# A nanobody against a Campylobacter helix-turn-helix regulator

One glutamine stands out on this helix-turn-helix transcriptional regulator from Campylobacter. In the starting model, it sits beside a greasy helical patch and gathers hydrogen bonds from both the nanobody's framework and its CDR3 loop. Every structure here is computed, and every effect reflects a model's rating of the interface rather than a measurement.

The target: MKNEAALAVGARLASVRKAENLKQIQMAKKFDVSPRIYSYIESGVSPLRPEMMIILFKEFKVDLQWLITGEAIPTSKEVLNTMRVK

The starting nanobody: QVQLQESGGGLVQAGGSLRLSCAASGSISEYDFMGWYRQAPGKQREFVAISYLTITDYAGSVKGRFTISRDNAKNTVYLQMNSLEPEDTAVYYCNVLNVYDSYWGQGTQVTVSA

Structure prediction before any mutation:
Amino acid sequence: MKNEAALAVGARLASVRKAENLKQIQMAKKFDVSPRIYSYIESGVSPLRPEMMIILFKEFKVDLQWLITGEAIPTSKEVLNTMRVK
Amino acid sequence: QVQLQESGGGLVQAGGSLRLSCAASGSISEYDFMGWYRQAPGKQREFVAISYLTITDYAGSVKGRFTISRDNAKNTVYLQMNSLEPEDTAVYYCNVLNVYDSYWGQGTQVTVSA
């Protein structure tokens, strides 16, 4: 049984990747993980890693509260573009 | 479980300074994100500052005026607020965030008078 929270986080991560027109292998390279590990994180089998969160925040301009909880806390227009997945 | 207690809020004149503190209890790792958010009346809660290990970042509106710092031995995060403006008036919330969940304090009121 997969954790519903982990499934939702993975789905939001996938939406960030798709908004950047990136494939999973390209994301894996950006986060310095194997494509298999990245796939597990995106599918909710494995949790995010804290170092991925900082890259998502600094480089992808992701609202981390939205990423983890699904509840947006607006700080910029870029954050609004990534909040379409819930 | 994580419990958070903010302190240091109050009334201050524009141009003044305040220092907020937030003590975390419970299961806290040095790899948890700690941060500050704020909510003005009638507005949505907004990001102010975040600290993770040695990395910090700030909302554009406070950059250069506010400084977040963290004492991992005490599980405490601080927000030094300088050059305060009336637009900084809000309830300030401490936050602990990890890959699983987000935890919030009760908030401390900061009021900046003209």
């Amino acid at each position: 049984m997969k954790n519903e929270a982990a499934l939702a986080v993975g789905a939001r991560l996938a939406s960030v990747r798709k908004a950047e027109n990136l494939k999973q292998i390209q994301m894996a390279k950006k986060f310095d993980v194997s494509p298999r590990i990245y796939s597990y994180i995106e599918s909710g089998v494995s949790p995010l890693r804290p170092e991925m969160m900082i890259i998502l925040f600094k480089e992808f301009k992701v609202d981390l509260q939205w990423l983890i909880t699904g509840e947006a806390i607006p700080t910029s227009k870029e954050v609004l573009n990534t909040m379409r997945v819930k | 479980q994580v419990q958070l207690q903010e302190s240091g809020g109050g009334l201050v004149q524009a141009g003044g300074s305040l220092r907020l503190s937030c003590a975390a209890s419970g299961s806290i790792s040095e790899y948890d994100f700690m941060g500050w958010y704020r909510q003005a009346p009638g507005k949505q809660r907004e990001f102010v500052a975040i600290s993770y290990l040695t990395i910090t970042d700030y909302a554009g509106s406070v950059k250069g005026r506010f400084t977040i710092s963290r004492d991992n031995a005490k599980n405490t995060v601080y927000l030094q607020m300088n050059s305060l403006e009336p637009e900084d008036t809000a309830v300030y919330y401490c936050n602990v965030l990890n890959v699983y969940d987000s935890y919030w304090g009760q908030g401390t009121q900061v009021t900046v008078s003209a």

Numbering runs sequentially along each chain, with no antibody scheme. The glutamine is the target's Gln65, and the patch includes its Pro50, Met53, Ile54, Phe57 and Leu64. All replacements are in the binder, and each candidate is built from the current lead and compared with it.

## The CDR3 tip and the helical patch

The first candidate is Y31E/N98S/Y100W. Binder Tyr31 grazes target Pro50, Asn98 brushes target Met53 and Ile68, and Tyr100 rests on target Pro47. This version is predicted to bind more tightly and becomes the current lead. Glu31 and Ser98 stay peripheral, while Trp100 keeps Pro47 and also reaches target Lys2. The larger ring plausibly covers more surface, though the replacements cannot be credited separately.

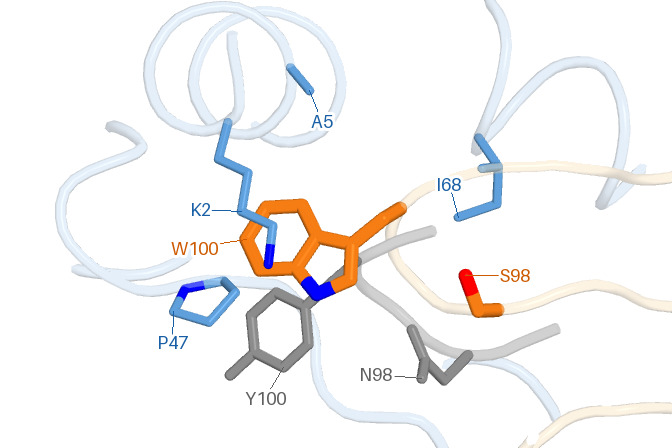
Y100W and N98S near target Lys2, Ala5, Pro47 and Ile68, with old side chains gray, new ones orange and target residues blue. Dashes in these pictures mark polar contacts in a single prediction; some don't hold up in repeat predictions, and the text doesn't count them.

Next comes F33A/D57L. Binder Phe33 lies across target Pro50, Met53, Ile54 and Leu64, and binder Asp57 meets target Phe57. The pair is predicted to be very unfavorable for binding, and the model finds no reliable pose. Shrinking a central ring to a methyl group probably leaves a hole.

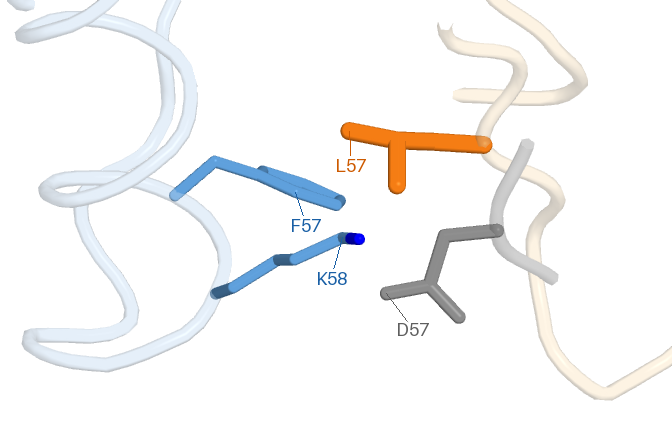
D57L beside target Phe57 and Lys58.

I50S/Y52R/S102G changes binder Ile50, which touches target Phe57; Tyr52, which covers target Pro50 and Ile54; and Ser102, which hydrogen-bonds to target Gln65. Introducing these sharply lowers predicted affinity, leaving the placement uncertain. Polar groups now face a greasy surface, and glycine has no hydroxyl to offer.

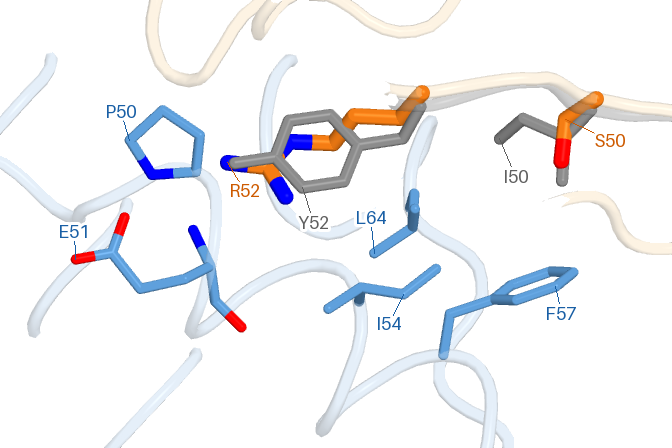
Y52R and I50S overlaid on the lead's pose, with target Pro50, Ile54, Phe57 and Leu64.

D57T/N95I replaces the binder's aspartate against target Phe57 and its asparagine bonded to target Gln65. The takeaway: predicted binding deteriorates badly, with no trustworthy complex. Isoleucine's side chain cannot hydrogen-bond, which may leave the glutamine unsatisfied.

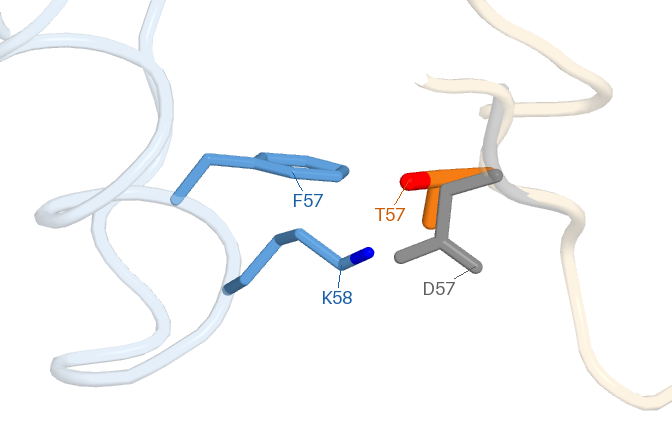
D57T overlaid on the lead's pose, near target Phe57 and Lys58.

In I50F/D57L, both outgoing binder residues touch target Phe57. This candidate is expected to bind more tightly and takes over as the current lead. Phe50 now contacts target Leu64, and Leu57 spans target Ile54, Phe57 and Lys58, although binder Val99 loses target Met53. Leucine likely suits this nonpolar surface better than a carboxylate does. Its presence here also points to F33A as the likelier cause of the earlier F33A/D57L loss.

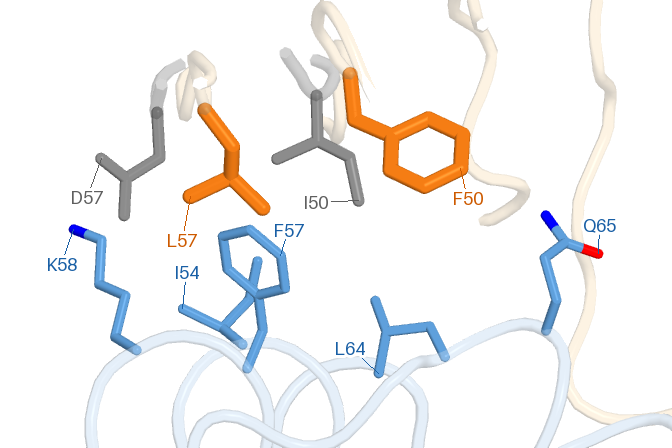
D57L and I50F among target Ile54, Phe57, Lys58, Leu64 and Gln65.

## The loops around Pro47 and Pro50

V99T/W100D/D101R rewrites the CDR3 tip. Binder Val99 nestles against target Leu48, Arg49 and Pro50, Trp100 meets target Lys2 and Pro47, and Asp101 skims target Ile68 and Thr69. The set is computed to be strongly unfavorable, and no dependable pose emerges. Aspartate could in principle pair with the lysine, but the tip seems to need nonpolar bulk more.

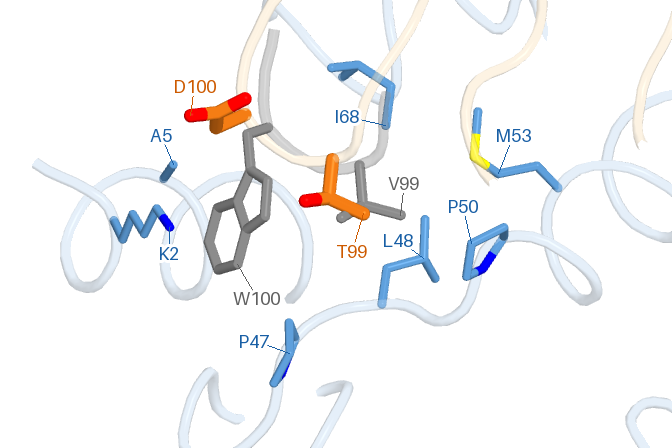
V99T and W100D overlaid on the lead's pose, with target Lys2, Pro47, Leu48 and Pro50.

E31Y/L57F/W100Y restores two of the binder's original tyrosines and enlarges Leu57. The outgoing Glu31 grazes target Pro50, Leu57 contacts target Ile54, Phe57 and Lys58, and Trp100 touches target Lys2 and Pro47. Introducing the trio cuts predicted affinity steeply, and the docking becomes unreliable. Both tyrosines were compatible with the starting pose, so crowding by the new phenylalanine is a reasonable suspicion.

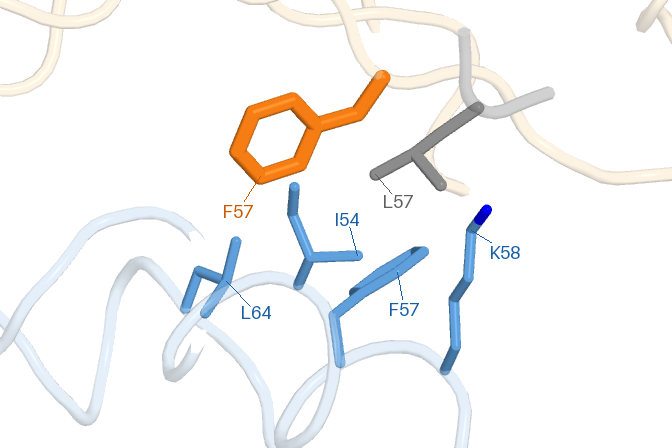
L57F next to target Ile54, Phe57, Lys58 and Leu64.

F33Y/I55E/N95T involves binder Phe33, on target Pro50, Met53 and Ile54; Ile55, on target Ile54; and Asn95, bonded to target Gln65. Here predicted binding improves, giving a new current lead. Tyr33 keeps the ring contacts, reaches target Leu64 and hydrogen-bonds to the backbone at Pro50 and Ile54. Glu55 still touches Ile54 and adds a salt bridge to target Lys58. Thr95 retains the Gln65 bond, while binder Tyr37 shifts its hydrogen bond from Gln65 to target Asp63. The shared gain probably comes from adding polar partners without sacrificing packing.

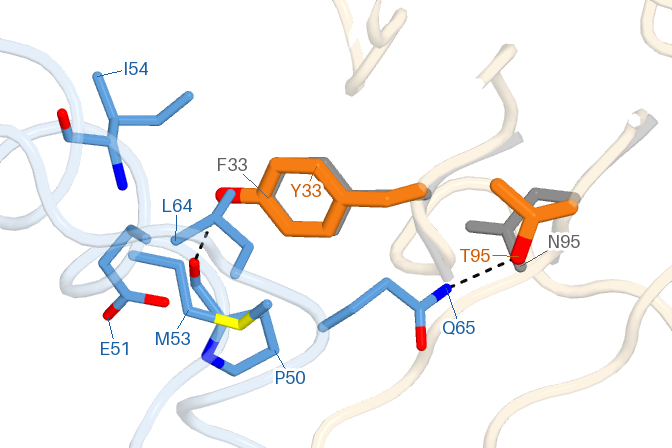
F33Y and N95T with target Pro50, Met53, Ile54, Leu64 and Gln65.

## The neighborhood of Gln65

E31L/Y58I/S102D changes binder Glu31 and Tyr58, which only skim target Pro50 and Phe57 respectively, along with Ser102, a partner of target Gln65. The candidate is predicted to bind far more loosely and has no credible pose. A bulkier, charged aspartate may fit poorly where the small hydroxyl sat.

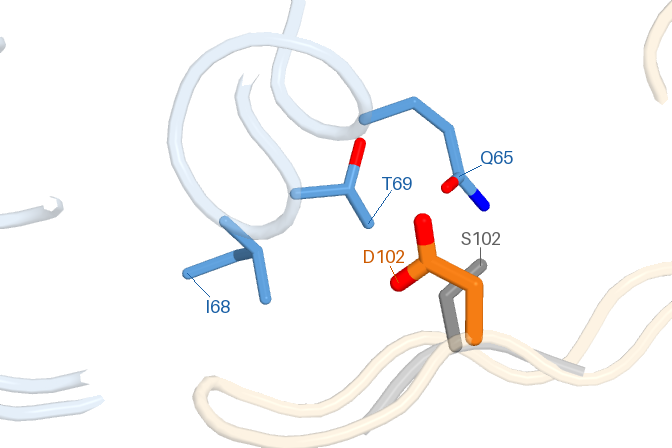
S102D overlaid on the lead's pose, near target Gln65, Ile68 and Thr69.

Y52D/T95I/L97T alters binder Tyr52, against target Pro50, Glu51 and Ile54; Thr95, bonded to target Gln65; and Leu97, amid target Met53, Leu64, Gln65 and Ile68. It is modelled as highly unfavorable, with the arrangement unresolved. Likely costs include lost packing, a missing hydrogen bond and repulsion between the new aspartate and Glu51.

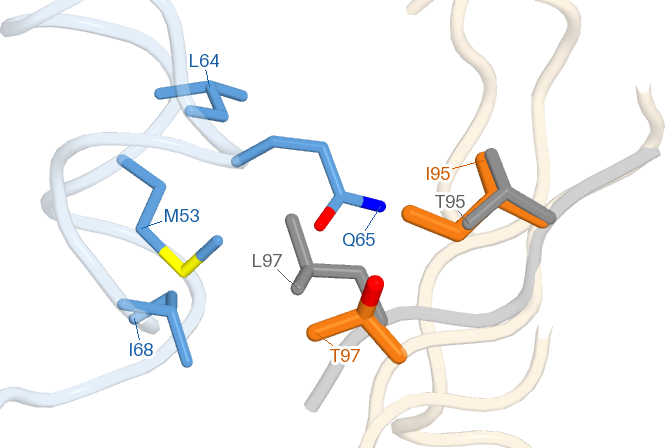
L97T and T95I overlaid on the lead's pose, with target Met53, Leu64, Gln65 and Ile68.

Y52H/Y58I/S102A revisits binder Tyr52 on the target's Pro50, Glu51 and Ile54, Tyr58 at the fringe of its Phe57, and Ser102 at its Gln65. Introducing these lowers predicted affinity. His52 only brushes Pro50 and Ile54, Ile58 remains marginal, and Ala102 cannot make the serine's bond. Binder Thr95 also loses its Gln65 bond, and Leu97 leaves target Met53. Binder Tyr37 gains a bond to the Gln65 backbone and Val99 picks up target Arg49, apparently too little to compensate.

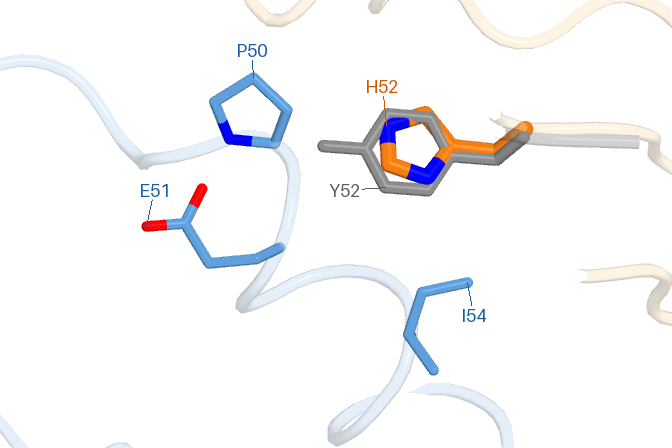
Y52H beside target Pro50, Glu51 and Ile54.

## The Ile54–Lys58 face and its neighbors

F50I/L57I/W100Y swaps binder Phe50, on target Leu64; Leu57, on target Ile54, Phe57 and Lys58; and Trp100, on target Lys2 and Pro47. The result: predicted binding deteriorates greatly. Ile50 hardly reaches Leu64, Ile57 keeps the same partners, and Tyr100 holds Pro47 while trading Lys2 for target Ala5 and Ala6. Binder Leu97 slips off target Met53 and Ile68. Looser central packing may contribute, but the contacts do not fully explain so large a drop.

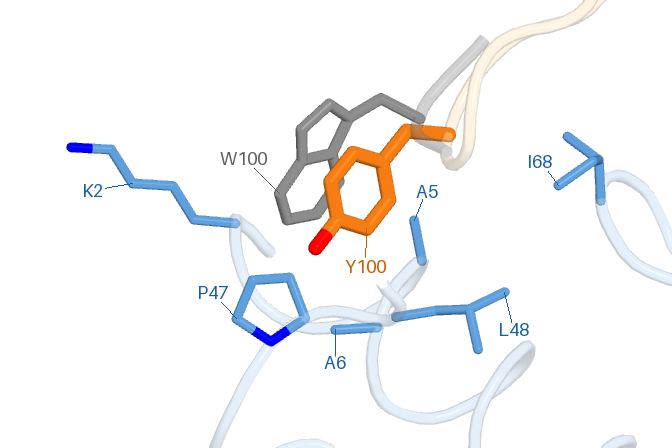
W100Y among target Lys2, Ala5, Ala6 and Pro47.

E55I/L57F/S102T targets binder Glu55, salt-bridged to target Lys58; Leu57, against target Ile54, Phe57 and Lys58; and Ser102, bonded to target Gln65. Binding is predicted to be much looser, with no convincing pose. The salt bridge is no longer possible, and phenylalanine may again be too bulky.

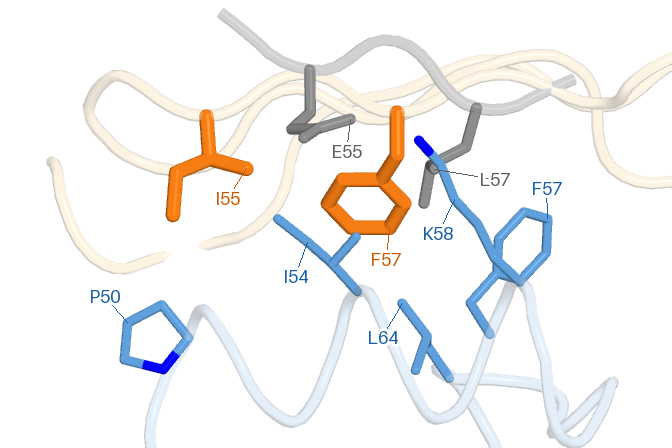
L57F and E55I near target Ile54, Phe57 and Lys58.

E55K/T95A replaces the binder's partners for target Lys58 and Gln65. The combination is predicted to be deeply unfavorable, and the model cannot place it with confidence. Lysine would face a like charge, while alanine gives up the hydroxyl.

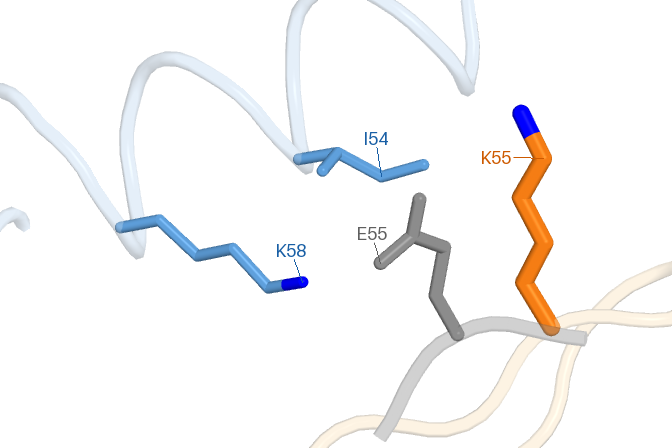
E55K beside target Ile54 and Lys58.

Y33E/Y52F/E55D changes binder Tyr33, bonded to the target backbone at Pro50 and Ile54; Tyr52, lying over those residues and Glu51; and Glu55, paired with target Lys58. Introducing them greatly reduces expected affinity and leaves the pose in doubt. The latter two replacements are conservative, so putting a charge in place of the central ring is the leading suspect.

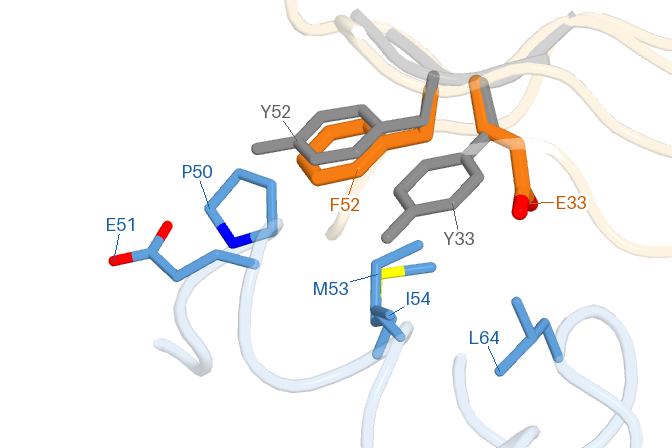
Y33E and Y52F overlaid on the lead's pose, with target Pro50, Met53, Ile54 and Leu64.

F50I/Y58G/S102D replaces binder Phe50, against target Leu64; Tyr58, grazing target Phe57; and Ser102, bonded to target Gln65. The takeaway: predicted binding falls steeply, and no reliable complex appears. Reduced packing, a floppier backbone and a charge near Gln65 could each contribute.

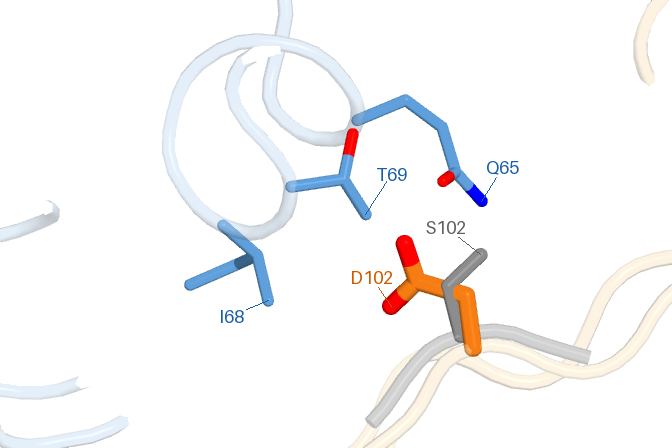
S102D overlaid on the lead's pose, beside target Gln65, Ile68 and Thr69.

## What this target wants

The best design is the F33Y/I55E/N95T candidate, which also carries Y31E/N98S/Y100W and I50F/D57L. Its interface is modelled with confidence, and it is predicted to bind far better than the start.

Its sequence: QVQLQESGGGLVQAGGSLRLSCAASGSISEEDYMGWYRQAPGKQREFVAFSYLTETLYAGSVKGRFTISRDNAKNTVYLQMNSLEPEDTAVYYCTVLSVWDSYWGQGTQVTVSA

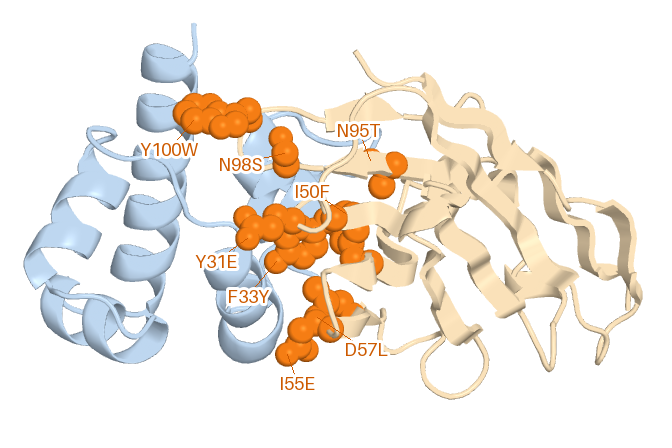
The final complex, with the target pale blue, the binder pale orange and side chains that differ from the start as orange spheres.

Because replacements always came in groups, preferences at single positions are inferences. The predictions favor covering the target's helical patch with the binder's rings and leucines: Tyr33 at the center, bonding to the backbone, Tyr52 over Pro50 and Ile54, Phe50 against Leu64, Leu57 beside Phe57, and Leu97 between Met53 and Ile68. At the CDR3 tip, they favor nonpolar Val99 and a broad Trp100 by target Leu48 and Pro47.

The favored polar partners are the binder's Glu55 for target Lys58, and its small, neutral Thr95 and Ser102 for target Gln65. The unchanged framework adds bonds from Tyr37 to target Asp63 and from Gln44 to target Ser76.

The predictions argue against shrinking or charging the binder's central rings, placing phenylalanine at its position 57, facing target Lys58 with a positive charge, or taking hydrogen-bond partners away from target Gln65.